The target is Spherulin-4 from Hamadaea.

Target sequence: MGRHLTIYAHPVAGPVNAGVPLGYLDLAFGSRPVESVKAELDEWGAQAVGGLFFDQVPTSPFSIGPVAMAVRAARRLGFDTILLNPGRPTDSLYRGLGAIICTFEGDWIDYQAGTEDGVRPGDGHVVHGVPGERMEQCLELMRGRGAAWGVATSAGCLAPALATA

Starting minibinder sequence: HLVFWPFRPLAGLSEKEGERLLKIAIQILLFLLLDSDSDDDDEALNRFESIEEFEKGKKNNQRFFRFGRQPRRR

This is the structural model for those sequences.
Amino acid sequence: MGRHLTIYAHPVAGPVNAGVPLGYLDLAFGSRPVESVKAELDEWGAQAVGGLFFDQVPTSPFSIGPVAMAVRAARRLGFDTILLNPGRPTDSLYRGLGAIICTFEGDWIDYQAGTEDGVRPGDGHVVHGVPGERMEQCLELMRGRGAAWGVATSAGCLAPALATA
Amino acid sequence: HLVFWPFRPLAGLSEKEGERLLKIAIQILLFLLLDSDSDDDDEALNRFESIEEFEKGKKNNQRFFRFGRQPRRR
């Protein structure tokens, strides 16, 4: 039984016109046994994906250990592009992990209204519920806000879009 | 050296000072973990877990001590 769910993410820098497939891995806010996380990382190491997307990332400085381990294990497998999705700003210690932190997650209406304090240039932005005719507008807004990576989907939440490969 | 510092709450530090020291300990562990090529992930995770469990115990003890207290009104 494979866990081959992918996230199509868009690097804002450079001439990329199509999403890059990232391997999805749920960290369950750091509650998973380390062997389970490593086993899933090993499975992704055998796949042709452009990076990894870690979901359900905690924000507390005291919960960073499992995240740091996962990032290091991913880099040992050769993954250079790693997105961490807490869906909101984290403690500043997470910035020391060297991964892209997705500091915004919400629907298209909320994204148009603005982002909260702690969202910084170079972050990732995750926007769902984007009408198909608004996808380019969403990506342009991400670029204007300085995101390094963006995930824009028409699905109502990230998980349903991830479940269809 | 790392082992002695984060696991020795020797003084009656204020809650804020204790939290700052735990964050410094975490920063040191992150530096060692991310710069290391060693296969001692279990040891590194144990140290992170020890700090997290200590902070939870401190917060639970503080929450317990405040469980029967009424907040001051303004």

All structures and binding effects here are computed predictions, not measurements.

Problem: The binder's Leu33, in helix 1, rests against the target's Ala68 and Arg72, with a backbone hydrogen bond to the latter. Can you tell me how binding shifts, if at all, with Leu33→Asp?

Solution: Predicted binding shifts downward, and the starting design remains the parent. The mutant cannot be placed reliably on the target. A short, charged side chain probably suits this spot poorly, even beside an arginine, because it gives up leucine's nonpolar packing.

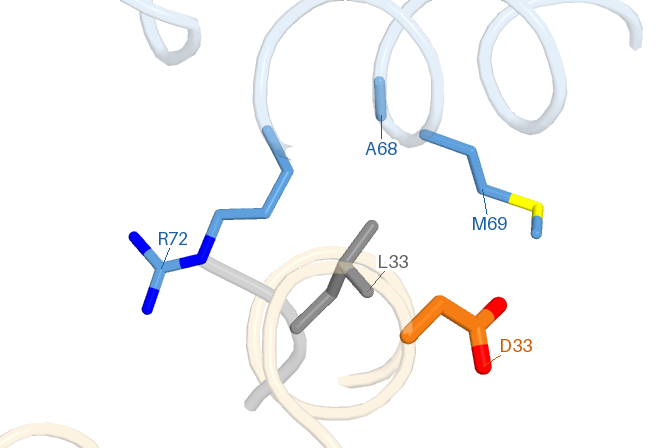
Leu33→Asp, with the old side chain in gray, the new one in orange, and the target's Ala68, Met69 and Arg72 in blue. Each close-up shows one of several predicted models, with close polar atoms joined by dashes; some don't hold up in repeat predictions, and the text doesn't count them.

Problem: Asp37, in a binder loop, only grazes the target's Arg76. Is Asp37→Glu a gain-of-affinity substitution?

Solution: No, predicted affinity is essentially unchanged, and the parent stays. Glu37 makes a backbone hydrogen bond to Arg76, but the same charge on a longer side chain seems to add little.

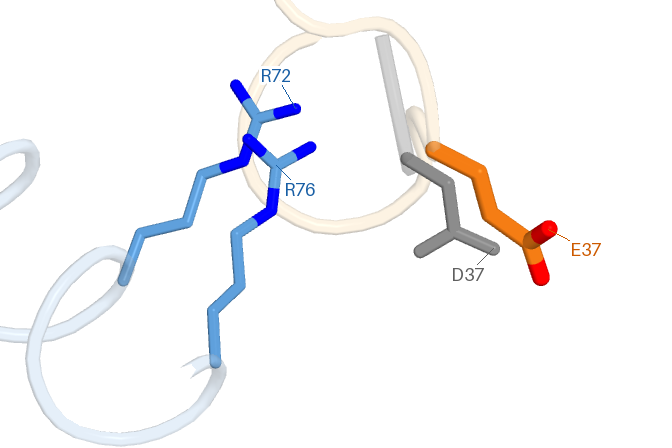
Asp37→Glu beside the target's Arg72 and Arg76.

Problem: The binder's terminal Arg74 has no lasting contact with the target. What happens to binding when the binder carries Arg74→Asp?

Solution: Binding is expected to stay level, so we keep the parent. Asp74 finds no stable partner either, which may be why reversing the charge matters little. Elsewhere, the binder's Glu19 loses touch with the target's Phe62.

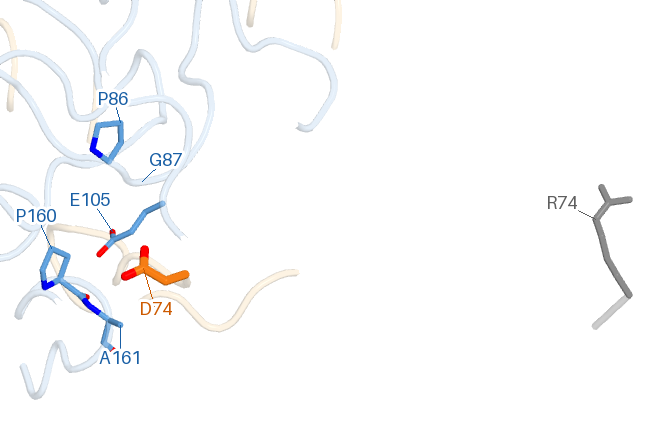
Arg74→Asp, with the parent superposed on the mutant's pose and the target's Pro86, Gly87, Glu105, Pro160 and Ala161 drawn.

Problem: Leu30, in the binder's helix 1, leans on the target's Ile64. How does binding shift, if at all, with Leu30→Ala?

Solution: It shifts downward in the prediction, and the substitution is dropped. No trustworthy bound arrangement emerges. Alanine is probably too short to reach Ile64, leaving a gap in the hydrophobic contact.

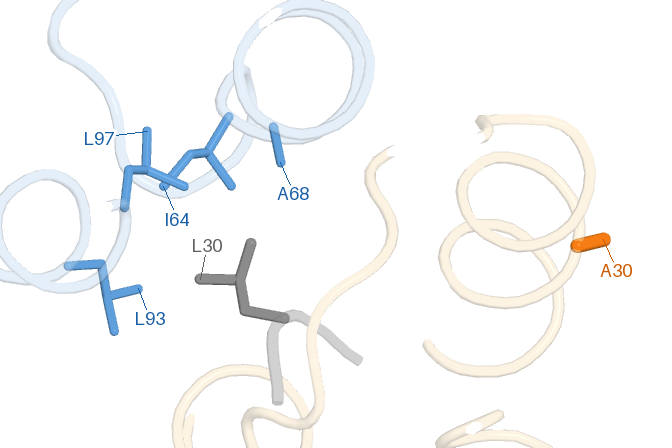
Leu30→Ala superposed on the parent's pose, with the target's Ile64, Ala68, Leu93 and Leu97.

Problem: Return to the binder's Leu33, which lies against the target's Ala68 and Arg72. Is Leu33→Tyr a gain-of-affinity substitution?

Solution: Yes, predicted affinity improves, and this mutant becomes the parent. Tyr33 keeps leucine's contacts, including the backbone hydrogen bond, reaches the target's Met69 and adds a hydrogen bond to Arg72. The binder's Leu45 also picks up the target's Gly65. Unlike aspartate, tyrosine offers a polar tip on a large nonpolar body, which likely suits a patch where hydrophobic residues meet an arginine.

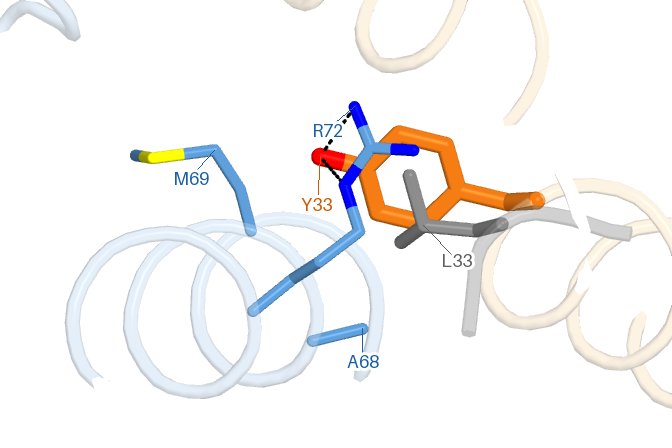
Leu33→Tyr with the target's Ala68, Met69 and Arg72.

Problem: Asp42, in the binder's helix 2, sits near another negative charge, the target's Glu35. What happens to binding with Asp42→Tyr?

Solution: Binding is predicted to deteriorate, so the parent stands. Tyr42 meets the target's Val34, Gly65 and Met69, and the binder moves. Its Leu30 and Leu34 reach the target's Leu97, and its Asp37 pairs with the target's Arg76. However, its Asp41 loses salt bridges to the target's Lys38 and Arg72, along with a contact to Met69. Accommodating the ring apparently costs more than it returns.

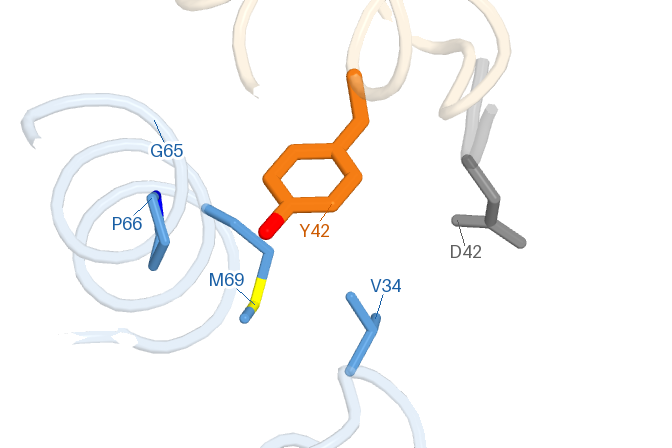
Asp42→Tyr, with the parent superposed on the mutant's pose, near the target's Val34, Gly65, Pro66 and Met69.

Problem: The binder's loop residue Ser38 makes backbone hydrogen bonds to the target's Arg72 and Arg76. Can you say whether binding shifts with Ser38→Asp?

Solution: Modelled binding hardly shifts, and the parent is retained. Asp38 makes the same backbone bonds and no salt bridge, so its charge seems to go unused.

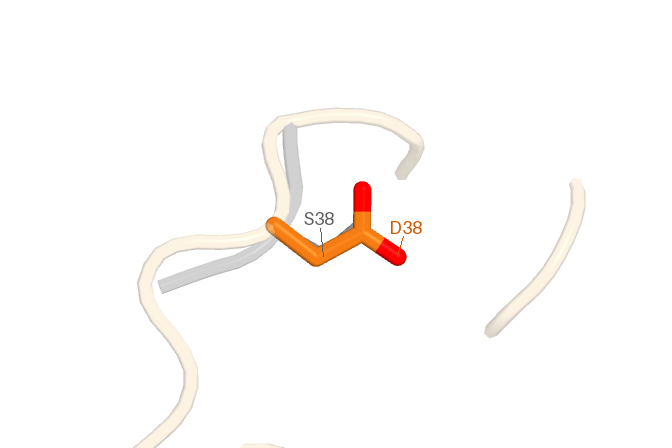
Ser38→Asp, with no target residue near enough to draw.

Problem: Leu34, in the binder's helix 1, just brushes the target's Ala68, Gly96 and Leu97. Is Leu34→Val a gain-of-affinity substitution?

Solution: No, it sharply reduces predicted affinity, and leucine stays. The mutant has no dependable placement on the target, and such light contacts do not explain so large a loss. Valine is shorter, and its branching next to the backbone is unfavorable in helices, so it may disturb the binder's own structure.

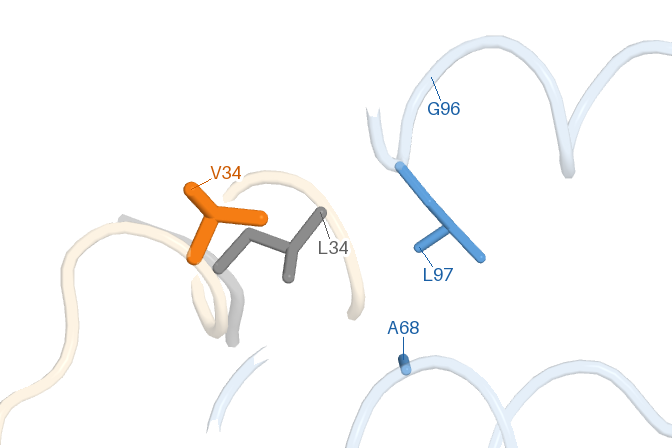
Leu34→Val with the target's Ala68, Gly96 and Leu97.

Problem: Glu49, in the binder's helix 2, has no consistent partner on the target. What happens to binding when the binder carries Glu49→Arg?

Solution: Binding is expected to improve, and Arg49 joins Tyr33 in the new parent. Arginine has no consistent partner either, so contacts do not explain the gain. It might ease charge repulsion within this acidic stretch of the binder.

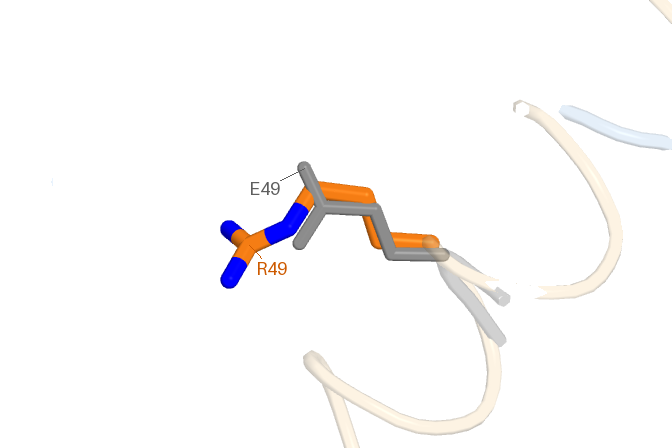
Glu49→Arg, with no target residue within drawing distance.

Problem: Ile26, in the binder's helix 1, touches the target's Phe62. Which way, if either, does binding shift with Ile26→Thr?

Solution: It does not shift appreciably in the prediction, and the parent keeps isoleucine. Thr26 touches the target's Leu93 instead. The binder's Asp41 gains packing against the target's Lys38, and its Asp42 is no longer close to the target's Glu35. These changes may offset the lost Phe62 contact.

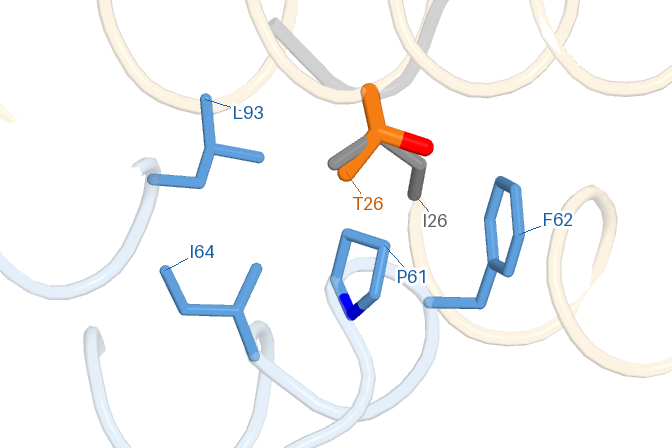
Ile26→Thr among the target's Pro61, Phe62, Ile64 and Leu93.

Problem: Lys23, in the binder's helix 1, lies along the target's Pro61, Phe62 and Leu93 and forms a salt bridge with its Asp91. Is Lys23→Tyr a gain-of-affinity substitution?

Solution: No, computed affinity falls steeply, and the mutant is set aside. Tyr23 contacts the target's Pro61, Asp91 and Leu93 and hydrogen-bonds to Asp91 and Ser92, but the salt bridge is gone. Other contacts rearrange, with the binder's Glu19 leaving the target's Phe62 and its Arg73 pairing with the target's Asp55. Neutral hydrogen bonds probably cannot replace a positive charge at Asp91.

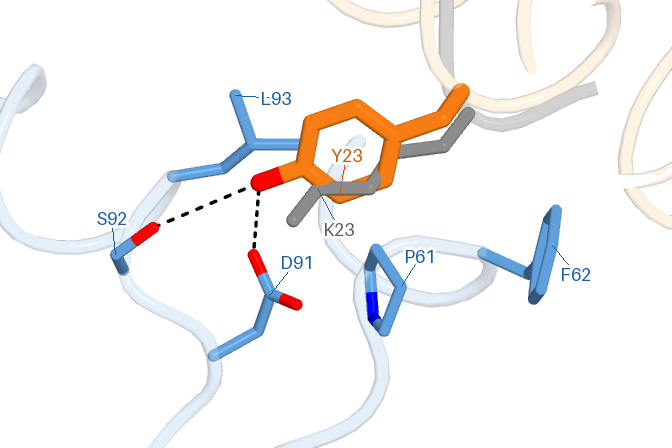
Lys23→Tyr with the target's Pro61, Phe62, Asp91, Ser92 and Leu93.

Problem: Glu55, in the binder's helix 2, rests on the target's Phe62. What happens to binding with Glu55→Tyr?

Solution: Predicted binding stays about level, leaving the parent in place. Tyr55 also rests on Phe62, so the aromatic ring appears to offer little beyond what glutamate's carbon chain supplies.

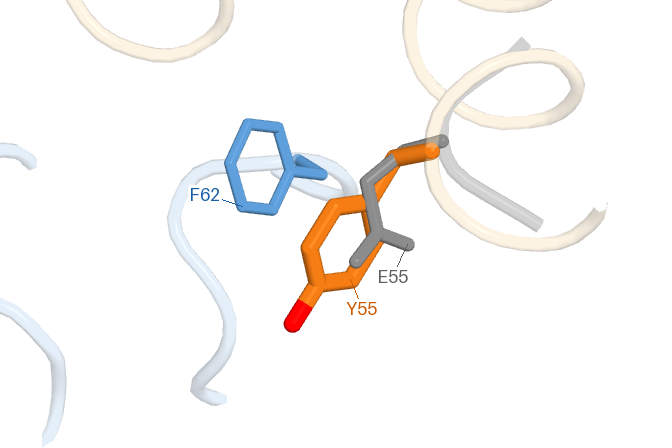
Glu55→Tyr next to the target's Phe62.

Problem: The binder's loop residue Asp39 forms a salt bridge with the target's Arg76. Can you tell me how binding shifts, if at all, with Asp39→Leu?

Solution: Predicted binding shifts upward, so the parent now carries Leu39 with Tyr33 and Arg49. Leucine gives up the bridge and only skims the target's Arg72. The binder also loses a Tyr33 hydrogen bond to Arg72 and Ser36's backbone bonds to Arg72 and Arg76. In exchange, its Ile26, Leu30 and Leu34 settle against the target's Pro61, Ile64 and Arg72, respectively. The benefit may therefore be indirect, with the altered loop letting helix 1 seat more closely.

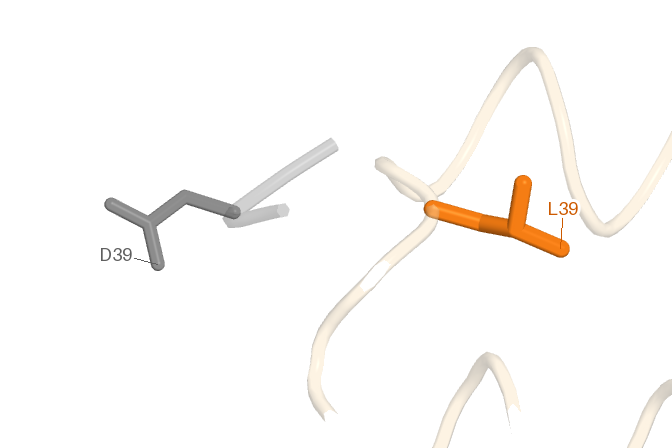
Asp39→Leu, with the parent superposed on the mutant's pose and no target residue near enough to draw.

Problem: Leu22, in the binder's helix 1, sits against the target's Phe62. Is Leu22→Phe a gain-of-affinity substitution?

Solution: No, it greatly reduces modelled affinity, and we keep the parent. Phe22 touches both Pro61 and Phe62 of the target, but the binder's Glu19 loses Phe62, and its Lys23 and Ile26 lose Pro61. The larger ring probably crowds its neighbors off this loop, and new contacts from the binder's Leu34, Leu39 and Phe48 do not seem to compensate.

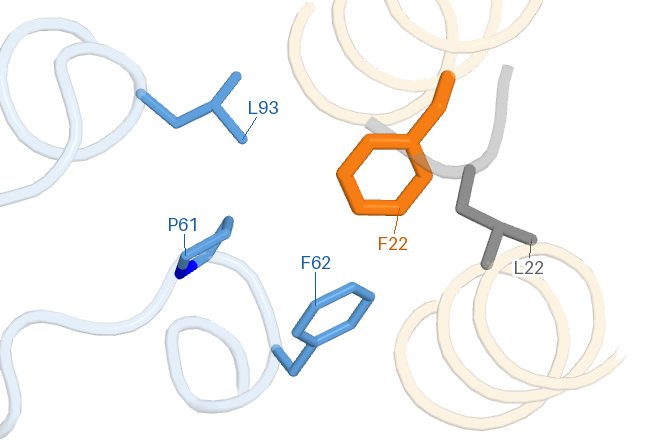
Leu22→Phe with the target's Pro61, Phe62 and Leu93.

Problem: Gln27, in the binder's helix 1, contacts the target's Leu93. What happens to binding when the binder carries Gln27→Lys?

Solution: Binding is computed to stay roughly level, and the substitution is not kept. Lys27 still contacts Leu93, suggesting that the side chain's carbon stem matters more than its tip.

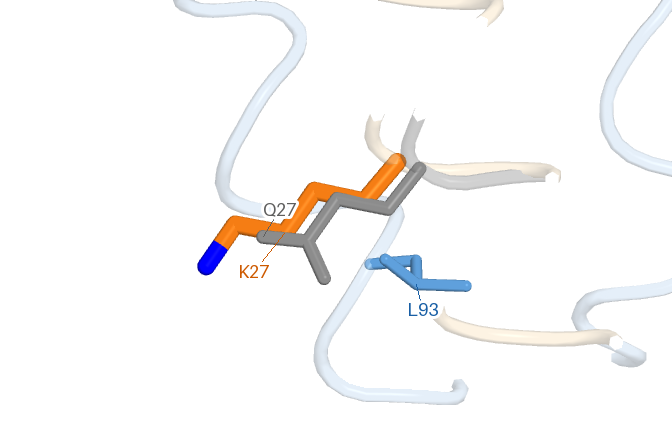
Gln27→Lys beside the target's Leu93.

Problem: In the current parent, Lys23 touches the target's Pro61 and Leu93 and pairs with its Asp91. How does binding shift, if at all, with Lys23→Arg?

Solution: No real shift is predicted, so lysine stays. Arg23 keeps the salt bridge and the Leu93 contact, trading Pro61 for a hydrogen bond to the target's Ser92. Set beside the tyrosine mutant, this points to positive charge as the important feature.

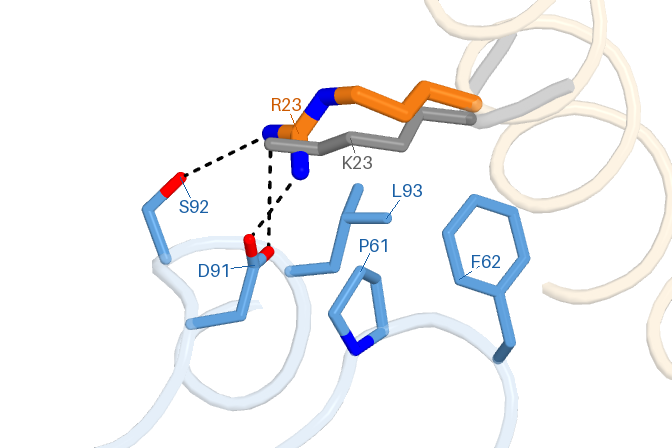
Lys23→Arg with the target's Pro61, Phe62, Asp91, Ser92 and Leu93.

Problem: The binder's Leu34 now lies against the target's Arg72. Is Leu34→Met a gain-of-affinity substitution?

Solution: No, expected affinity is much the same, and the parent is kept. Met34 reaches the target's Ala68 and Val71 as well as Arg72. Like leucine, methionine is longer than valine and comfortable in a helix, which may be why it is tolerated.

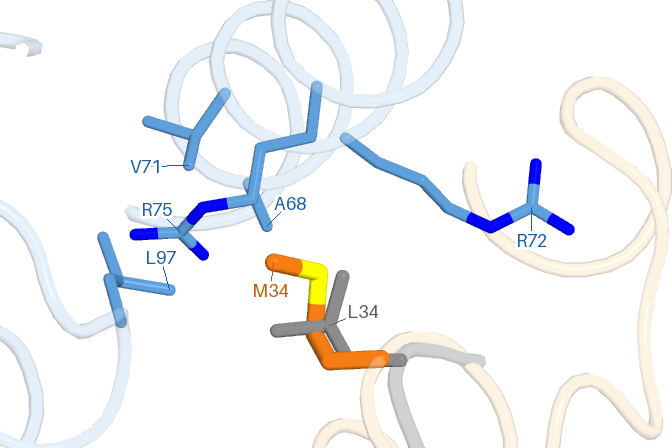
Leu34→Met with the target's Ala68, Val71, Arg72, Arg75 and Leu97.

The best design overall is Leu33→Tyr/Asp39→Leu/Glu49→Arg, which is predicted to bind far better than the starting design, with a confidently modelled interface.

Final sequence: HLVFWPFRPLAGLSEKEGERLLKIAIQILLFLYLDSDSLDDDEALNRFRSIEEFEKGKKNNQRFFRFGRQPRRR

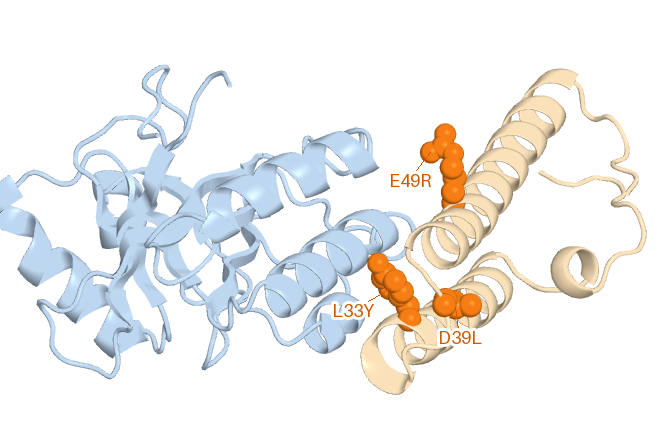
The final complex, with the target in pale blue, the binder in pale orange, and the side chains changed by Leu33→Tyr/Asp39→Leu/Glu49→Arg as orange spheres.

What, then, does this target want? The predictions favor two helices covering its nonpolar surface around Phe62, Ile64, Met69 and Leu93, with salt bridges at the edges. On the binder's helix 1, they favor leucine at 22 against Phe62, lysine or arginine at 23 for the target's Asp91, and leucine at 30 against Ile64. Tyrosine is preferred at 33, across the target's Ala68, Met69 and Arg72, and leucine or methionine at 34.

On helix 2, the binder's Leu45 and Phe48 cover the region around the target's Gly65, while its Ile51, Glu52 and Glu55 gather around Phe62. The binder's Asp41 pairs with the target's Lys38 and Arg72, and its loop residue Asp37 with Arg72 and Arg76. Most of these roles rest on modelled contacts alone. Leu39 and Arg49 are also favored, apparently indirectly, and binder positions 26, 27, 37, 38, 55 and 74 tolerate the substitutions tried.

The predictions argue against shortening the binder's Leu30, placing aspartate at 33 or valine at 34, removing the charge at 23, and introducing a bulky ring at 22 or 42. A side chain that gains contacts of its own can still lower predicted affinity when its neighbors lose theirs.